Client: The target is the methicillin resistance regulatory protein MecI: MNKNFGLSYTEKEIMELLWQSGEPLSFREILDYANDTWKKNWKKQTLNTYLLNMQKAGLIGSERGKVYQVYFPLLTREEHIHNWTRKMVKETFGGSVYSLVAAFTGGERLSEEEAEKLRKLI
The starting nanobody is: EVQLVESGGGLVQAGGSLRLSCAASGSTSDINVEGWYRQAPGKQRVVVASIASSGRIYYSNSVKGRFTISRDNAKNTVYLQMNSLKPEDTAVYYCWLVTYWNNAYWGQGTQVTVSS

Modelled complex:
């Protein structure tokens, strides 16, 4: 399951850019970064399609800045990963954190250090 | 399989207040983010306010300090309290909700008209 936390490969690239920027970015800023840094050679239509779909999926919002439309994540990276992890545990392990840990350990005991860290979360 | 029913729109004079409600029914577990968008005539639909599953709230700059989003989990309802309304707030307001499964659901929209 190479789902990038439920994101397509391209969606993950765009989301990571937005999460790292710490501020809303314009269409041009995203397009220039994709073409200059990722070497995508995208046309405007290509990026517009991704951004529209990502807005529909609730990954990003948009609003009018002073001059340009700007885009920003609706969830922090940490919130997105938290929600994806809960979904994965629900789907694969019936919502059981015990079952997740049991599958992770494969029948082996956790180290005492790791067991202590887990106890502190309770 | 989520249905969203909006209410509370209408005509109000500048400086007035409205409270929008969005009742969700159906499979509403595992909400990722929910909130309100608006679409003014001839413009793109843009986010007004959202509340993440963590409880973190976002407001667009145009409404900060005037609008308040809140959630009543017992009623499975999200509210948008709109105070100090301005003519530029005139739009169709859409309730909106996204689940962890990347399924987005939209209400039918409710018209808010702010007269001078």
């Amino acid at each position: 399951m190479n789902k990038n936390f439920g994101l397509s490969y391209t969606e993950k690239e765009i989301m990571e850019l937005l999460w790292q920027s710490g501020e809303p970015l314009s269409f041009r800023e995203i397009l220039d970064y994709a073409n200059d840094t990722w070497k995508k050679n995208w046309k405007k239509q290509t990026l517009n399609t991704y951004l529209l779909n990502m807005q529909k999926a609730g990954l990003i919002g948009s609003e009018r800045g002073k001059v340009y439309q700007v885009y920003f994540p609706l969830l922090t990276r940490e919130e997105h990963i938290h929600n994806w992890t809960r979904k994965m545990v629900k789907e694969t392990f019936g919502g059981s954190v015990y079952s997740l840990v049991a599958a992770f350990t494969g029948g082996e005991r956790l180290s005492e250090e790791e067991a202590e860290k887990l106890r502190k979360l309770i | 399989e989520v249905q969203l029913v909006e209410s509370g729109g209408g005509l109000v004079q500048a400086g007035g207040s409205l409270r929008l409600s969005c009742a969700a029914s159906g499979s509403t577990s595992d909400i990722n983010v929910e909130g309100w968008y608006r679409q003014a005539p001839g413009k793109q639909r843009v986010v007004v306010a959202s509340i993440a599953s963590s409880g973190r709230i976002y407001y667009s700059n145009s409404v900060k300090g005037r609008f308040t989003i809140s959630r009543d989990n017992a009623k499975n309802t999200v509210y948008l309290q709109m105070n100090s309304l301005k003519p530029e707030d005139t739009a169709v307001y859409y309730c909106w909700l996204v689940t962890y499964w990347n399924n987005a659901y939209w209400g039918q929209g409710t018209q808010v008209t702010v007269s001078s």
Where do they meet?

Consultant: All structures and binding effects here are computed, not measured. Numbering is sequential along each chain, not an antibody scheme. The site spans MecI's K56 to G58, hydrophobic F72, L74 and L75, and a helical face bearing E79, N83, R86, K87 and K90.

The nanobody's CDR1 reaches MecI's N83 and K90. CDR2 bonds to the target's E79 and rests on F72, while CDR3 extends across its A57, G58 and K87.

Client: Suppose I say S54Y/N102V in the nanobody would impair recognition. True?

Consultant: True, recognition is predicted to suffer. Binder S54 originally hydrogen-bonds to MecI's E79, and N102 to the target's G6 backbone. The variant has no reliable pose, so losing either bond is only a possible cause.

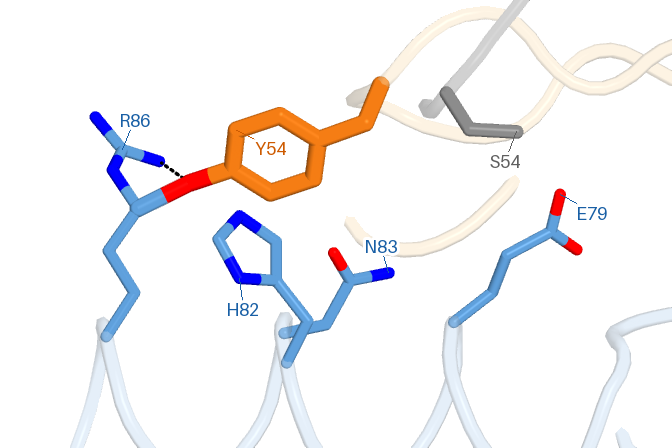
S54Y beside MecI's E79, H82, N83 and R86, with the old side chain gray, the new one orange and target residues blue. Here and below, any dashes link polar atoms that lie close in one sampled model; the text goes by what most predictions agree on, which may be fewer bonds.

Client: Is binding preserved in the N32I/S54Y design?

Consultant: No, predicted binding is reduced, and the placement is uncertain. Isoleucine cannot reproduce N32's hydrogen bond to MecI's N83. Both designs so far share S54Y, which suggests crowding near the target's E79, though neither isolates that swap.

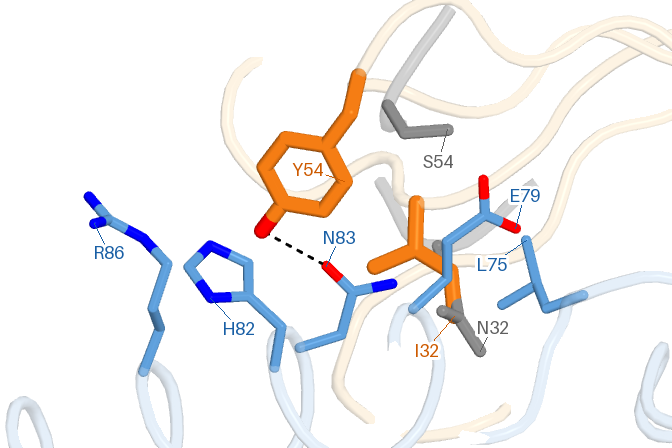
N32I/S54Y near MecI's L75, E79 and N83.

Client: Does R56M improve complementarity at the interface?

Consultant: No, modelled binding worsens. Binder R56 forms a salt bridge with MecI's E79, bonds to its L74 backbone and lies against T76. Methionine yields no convincing pose, probably because it lacks arginine's charge and hydrogen-bond donors. The start remains the running best.

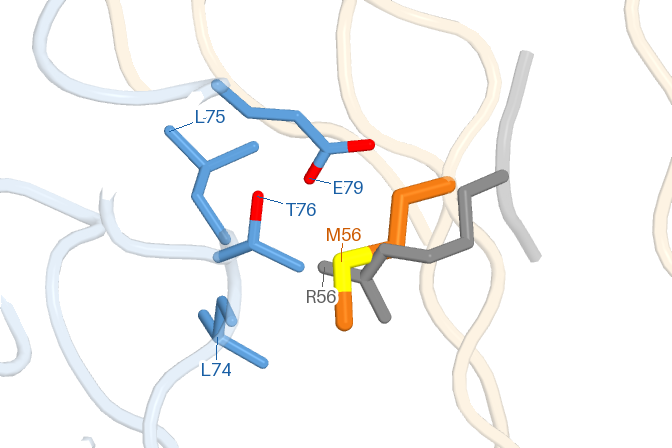
R56M beside MecI's L74, T76 and E79.

Client: Estimate whether T99D improves, impairs or maintains binding.

Consultant: It likely improves predicted binding, and becomes the running best. Neither residue at this CDR3 position touches MecI steadily, and binder Y100 loses its hydrogen bond to the target's N83, so contacts don't explain the gain. Longer-range attraction to the site's basic residues is one possibility.

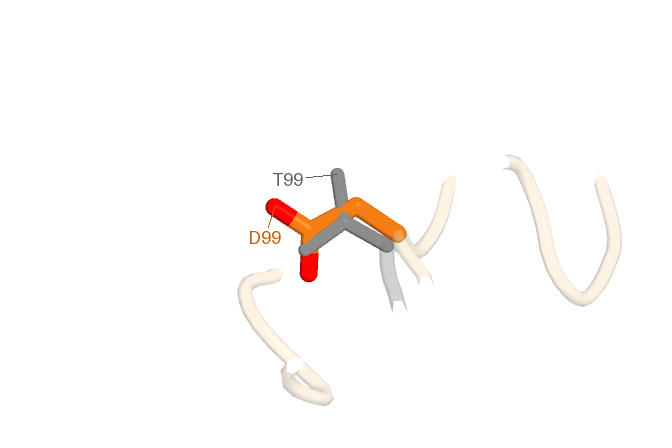
T99D, with no target residue close enough to be drawn.

Client: What is the expected outcome of adding N32Y/W101G?

Consultant: Probably diminished binding, by the prediction. Binder Y32 trades a hydrogen bond to MecI's N83 for broader packing and bonds to the E79 and H80 backbones. Glycine, however, gives up W101's packing on the target's K87 and E91 and its bond to E91, while binder S54 stops packing against E79. Those losses may outweigh the gains.

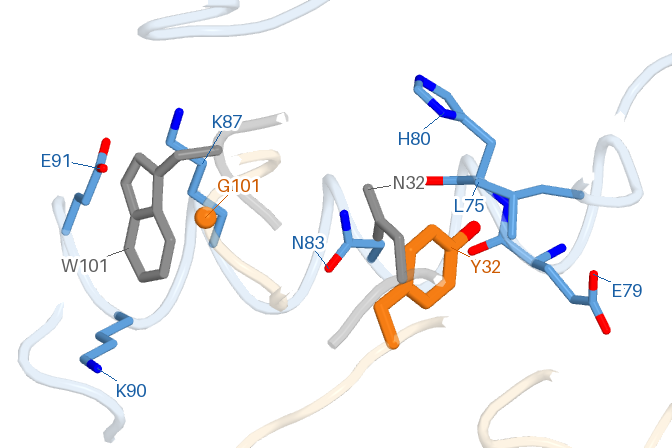
N32Y/W101G among MecI's E79, H80, N83, K87 and E91.

Client: S54N/Y58H would impair recognition. True?

Consultant: True, and the predicted loss is large, with no dependable pose. In the running best, S54 bonds to MecI's E79, while Y58 bonds to its E63 and leans on F72. Asparagine is longer than serine and histidine shorter than tyrosine, so either could misalign these CDR2 contacts.

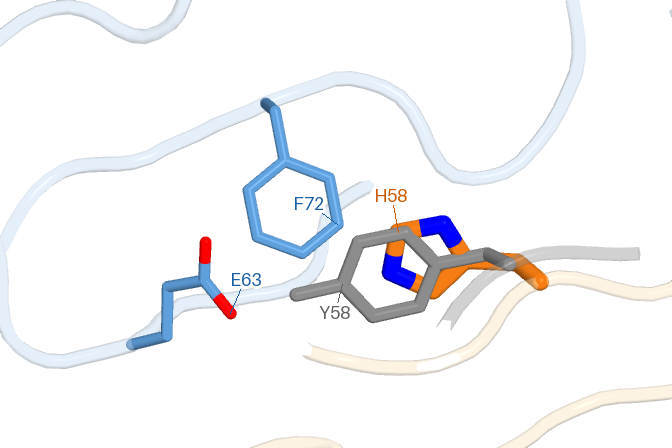
Y58H beside MecI's E63 and F72.

Client: Is binding preserved with Y100E/N102L?

Consultant: Preserved and improved, in the prediction. Binder Y100 lies against MecI's N83, R86 and K87, whereas E100 forms a salt bridge with K90. Binder L102 only grazes the target's G6 and A57. Elsewhere, binder D30 gains a salt bridge to R86, though N32 loses its hydrogen bond to N83. An acid plausibly suits this basic patch, but the swaps share the credit. Both join T99D in the running best.

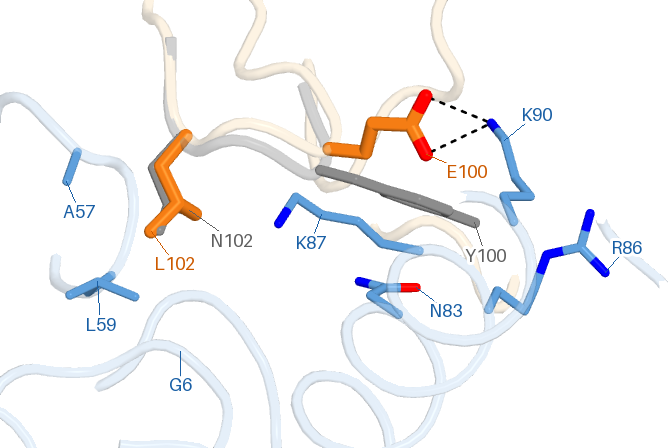
Y100E/N102L near MecI's G6, A57, R86, K87 and K90.

Client: Does N32D/S50L improve complementarity?

Consultant: No, computed binding worsens sharply, and no trustworthy pose emerges. Beforehand, binder N32 rests on MecI's N83 and S50 just brushes its L74. Aspartate might be repelled by the target's E79, or leucine might not fit.

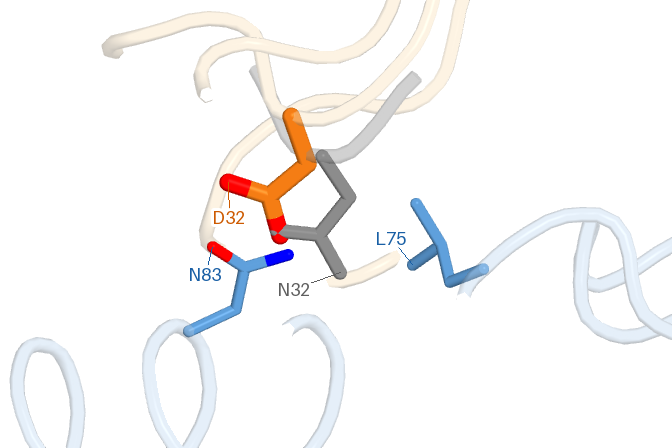
N32D near MecI's L75 and N83, with the variant laid onto the earlier design's pose.

Client: Would you estimate that V98L/L102W improves, impairs or maintains binding?

Consultant: It likely impairs modelled binding. Binder W102 packs widely, against MecI's L59, L75, H80, W84 and K87, where leucine had little contact. But L98 sits more loosely on the target's A57 than valine does, and binder R56 stops packing against E79. The added bulk may shift the loops unfavorably.

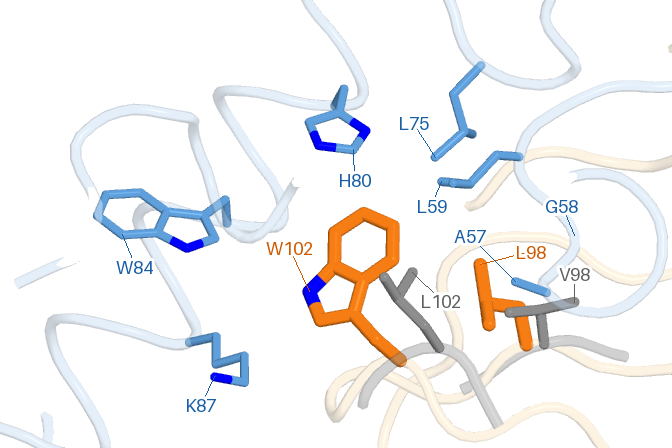
V98L/L102W among MecI's A57, L59, L75, H80 and W84.

Client: What should I expect from V33I/A52P?

Consultant: Predicted binding is probably unchanged. Light contacts become firmer, with binder I33 against MecI's L74 and L75, and P52 against its L75 and E79. Meanwhile, binder D30 loses its salt bridge to R86 and V98 its packing on A57, perhaps cancelling the benefit. Neither swap is kept.

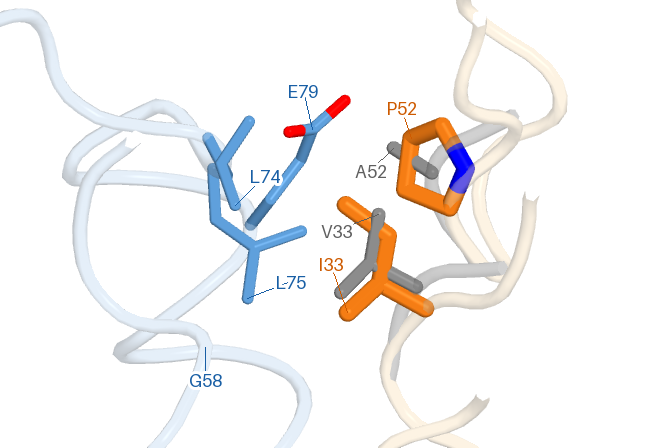
V33I/A52P beside MecI's G58, L74, L75 and E79.

Client: N32Y/A52S would impair recognition. Is that true?

Consultant: Yes, recognition is predicted to weaken. Binder Y32 reaches beyond MecI's N83 to L59, L75 and H80, and S52 gains a hydrogen bond to the target's E79. However, binder S53 loses its bond to N83. Both N32Y designs add contacts yet fare worse, so the ring may displace useful neighbors.

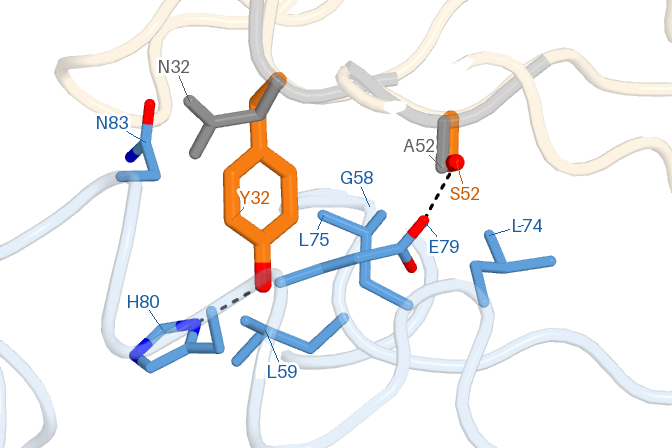
N32Y/A52S among MecI's L59, L75, E79, H80 and N83.

Client: Does the A104D design preserve binding?

Consultant: It preserves and improves computed binding. Alanine hardly reaches MecI's K56, while aspartate packs against it. Opposite charges plausibly help, although no salt bridge appears. Binder Y37 also gains a hydrogen bond to the target's Q55 backbone, Y58 settles against L74, and the N61 backbone bonds to E63. The running best now includes A104D.

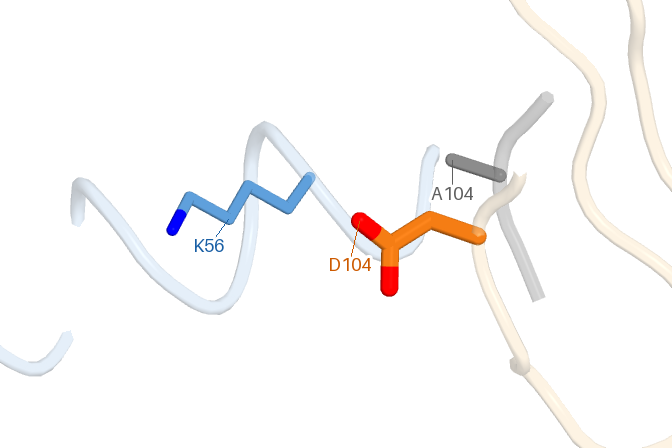
A104D beside MecI's K56.

Client: Does V33F make the surfaces fit better?

Consultant: No, predicted binding is far worse. Binder V33 sits against MecI's G58, and with phenylalanine the complex has no credible pose. Packing against glycine means lying close to the backbone, so there is probably too little room for an aromatic ring.

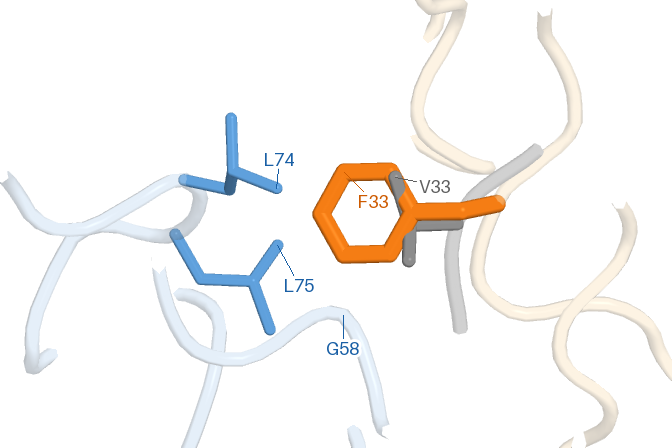
V33F near MecI's G58, L74 and L75.

Client: What is your estimate for Y58L/D104N: improved, impaired or maintained?

Consultant: Likely impaired, according to the model. Binder L58 keeps contact with MecI's F72 but not L74. N104 still packs on the target's K56 and bonds to its backbone, but carries no charge. Binder Y37, N61 and W96 all lose hydrogen bonds to MecI. The missing ring or the missing charge could be responsible.

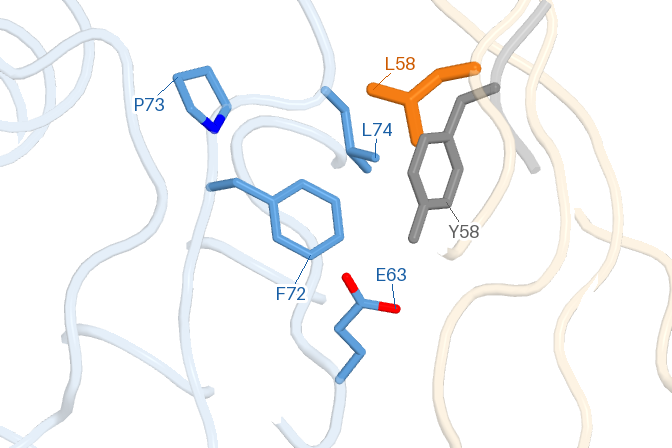
Y58L beside MecI's E63, F72 and L74.

Client: What outcome is expected for V98S/E100R?

Consultant: Greatly diminished binding is expected, with no well-defined pose. Serine offers less nonpolar surface where binder V98 meets MecI's A57. Arginine replaces E100's salt bridge with a positive charge that the target's K87 and K90 probably repel. Either swap could contribute.

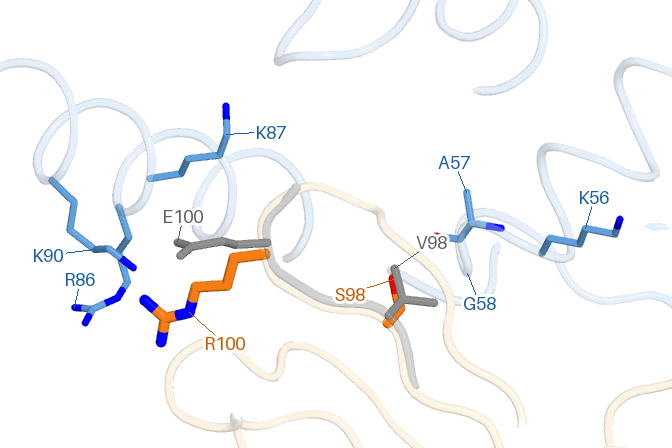
V98S/E100R near MecI's A57, R86, K87 and K90, with the variant laid onto the earlier design's pose.

Client: D30E/W101H would impair recognition. True?

Consultant: Not true; predicted recognition stays about steady. The binder's acid at 30 switches its salt bridge from MecI's K90 to R86. H101 keeps tryptophan's contact with the target's K87 but not E91. Both positions seem to have some latitude, and the running best stands.

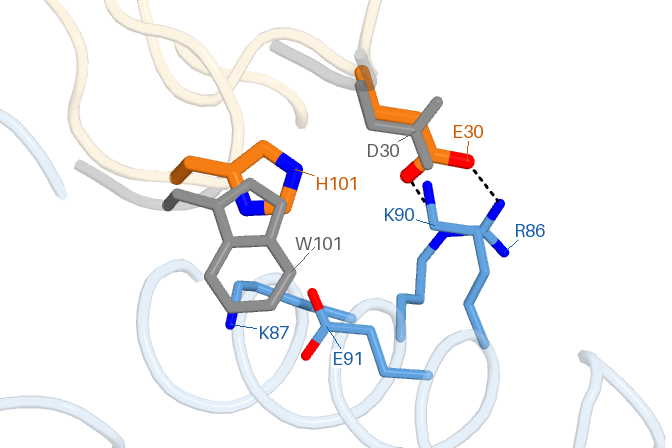
D30E/W101H beside MecI's R86, K87, K90 and E91.

Client: Is binding preserved with L102M?

Consultant: Yes, essentially preserved in the prediction. Flexible methionine nestles against MecI's A57 and L59, which leucine only skims. However, binder Y37 and W96 lose hydrogen bonds to the target's backbone, and Y58 leaves L74. The trade looks even, and leucine stays.

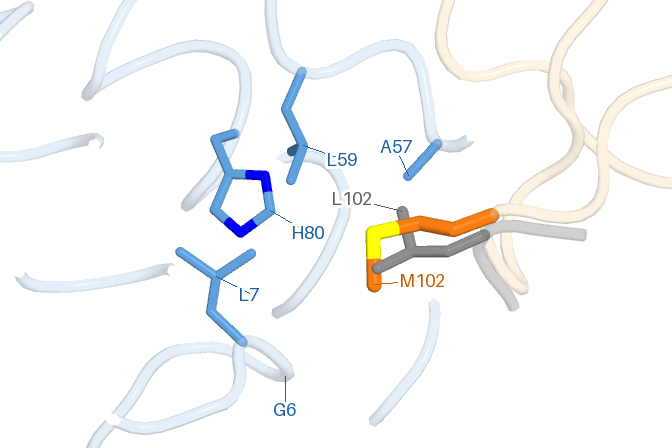
L102M among MecI's G6, L7, A57 and L59.

Client: Does V33I/W101G improve complementarity?

Consultant: Yes, modelled binding improves, and both swaps are kept. Binder I33 retains valine's contact with MecI's G58 and adds L74 and L75, though W96 loses its packing on L74. G101 abandons the target's E91 and scarcely reaches K87. Isoleucine may fill the hydrophobic patch while glycine lets CDR3 relax, but neither swap is isolated, and neither brings a gain in its earlier pairing.

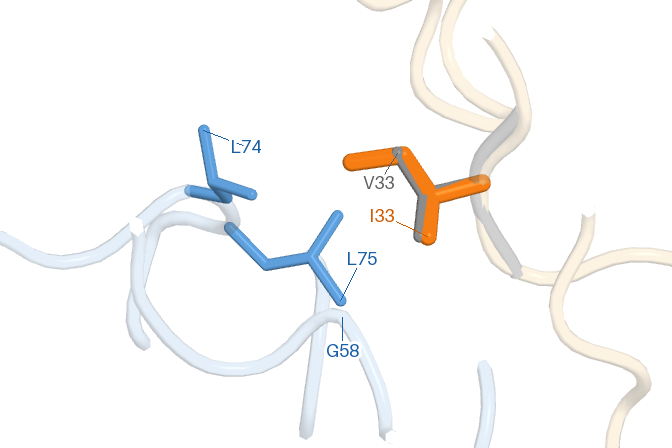
V33I beside MecI's G58, L74 and L75.

Client: Which design is best overall?

Consultant: The one carrying V33I/T99D/Y100E/W101G/N102L/A104D. It is predicted to bind far better than the start, with a confidently modelled interface.
Its sequence is: EVQLVESGGGLVQAGGSLRLSCAASGSTSDINIEGWYRQAPGKQRVVVASIASSGRIYYSNSVKGRFTISRDNAKNTVYLQMNSLKPEDTAVYYCWLVDEGLNDYWGQGTQVTVSS

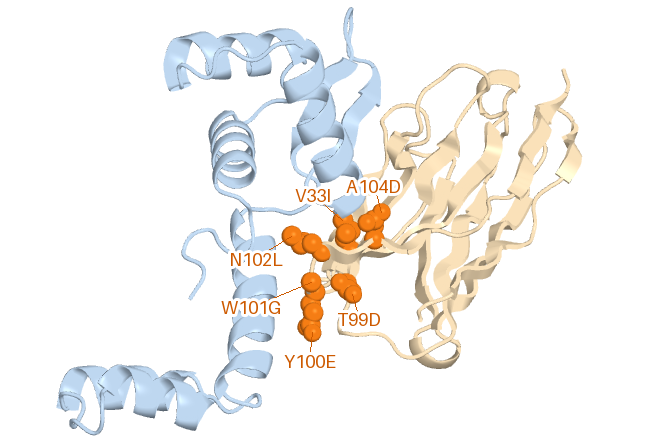
The whole final complex, with MecI pale blue, the nanobody pale orange and side chains that differ from the start as orange spheres.

Client: So what does MecI want from a binder?

Consultant: The predictions favor acids facing its lysines: binder D30 and E100 at MecI's K90, and D104 at its K56. T99D and A104D each help as single swaps, although D99 has no steady contact.

They also favor medium-sized nonpolar side chains, with binder I33 against the target's G58, L74 and L75, and V98 against A57, alongside W96 on G58. In CDR2, they favor keeping small, polar S54 and positive R56 at MecI's E79, S53 bonded to its N83, and aromatic Y58 spanning its E63, F72 and L74. Binder positions 101 and 102 appear more forgiving.

The predictions argue against phenylalanine at binder position 33 and methionine at 56. Less certainly, because those swaps come paired, they discourage a positive charge at 100 and replacing N32, S54, Y58 or V98. Extra contacts from bulky residues are not favored when established ones are lost in exchange.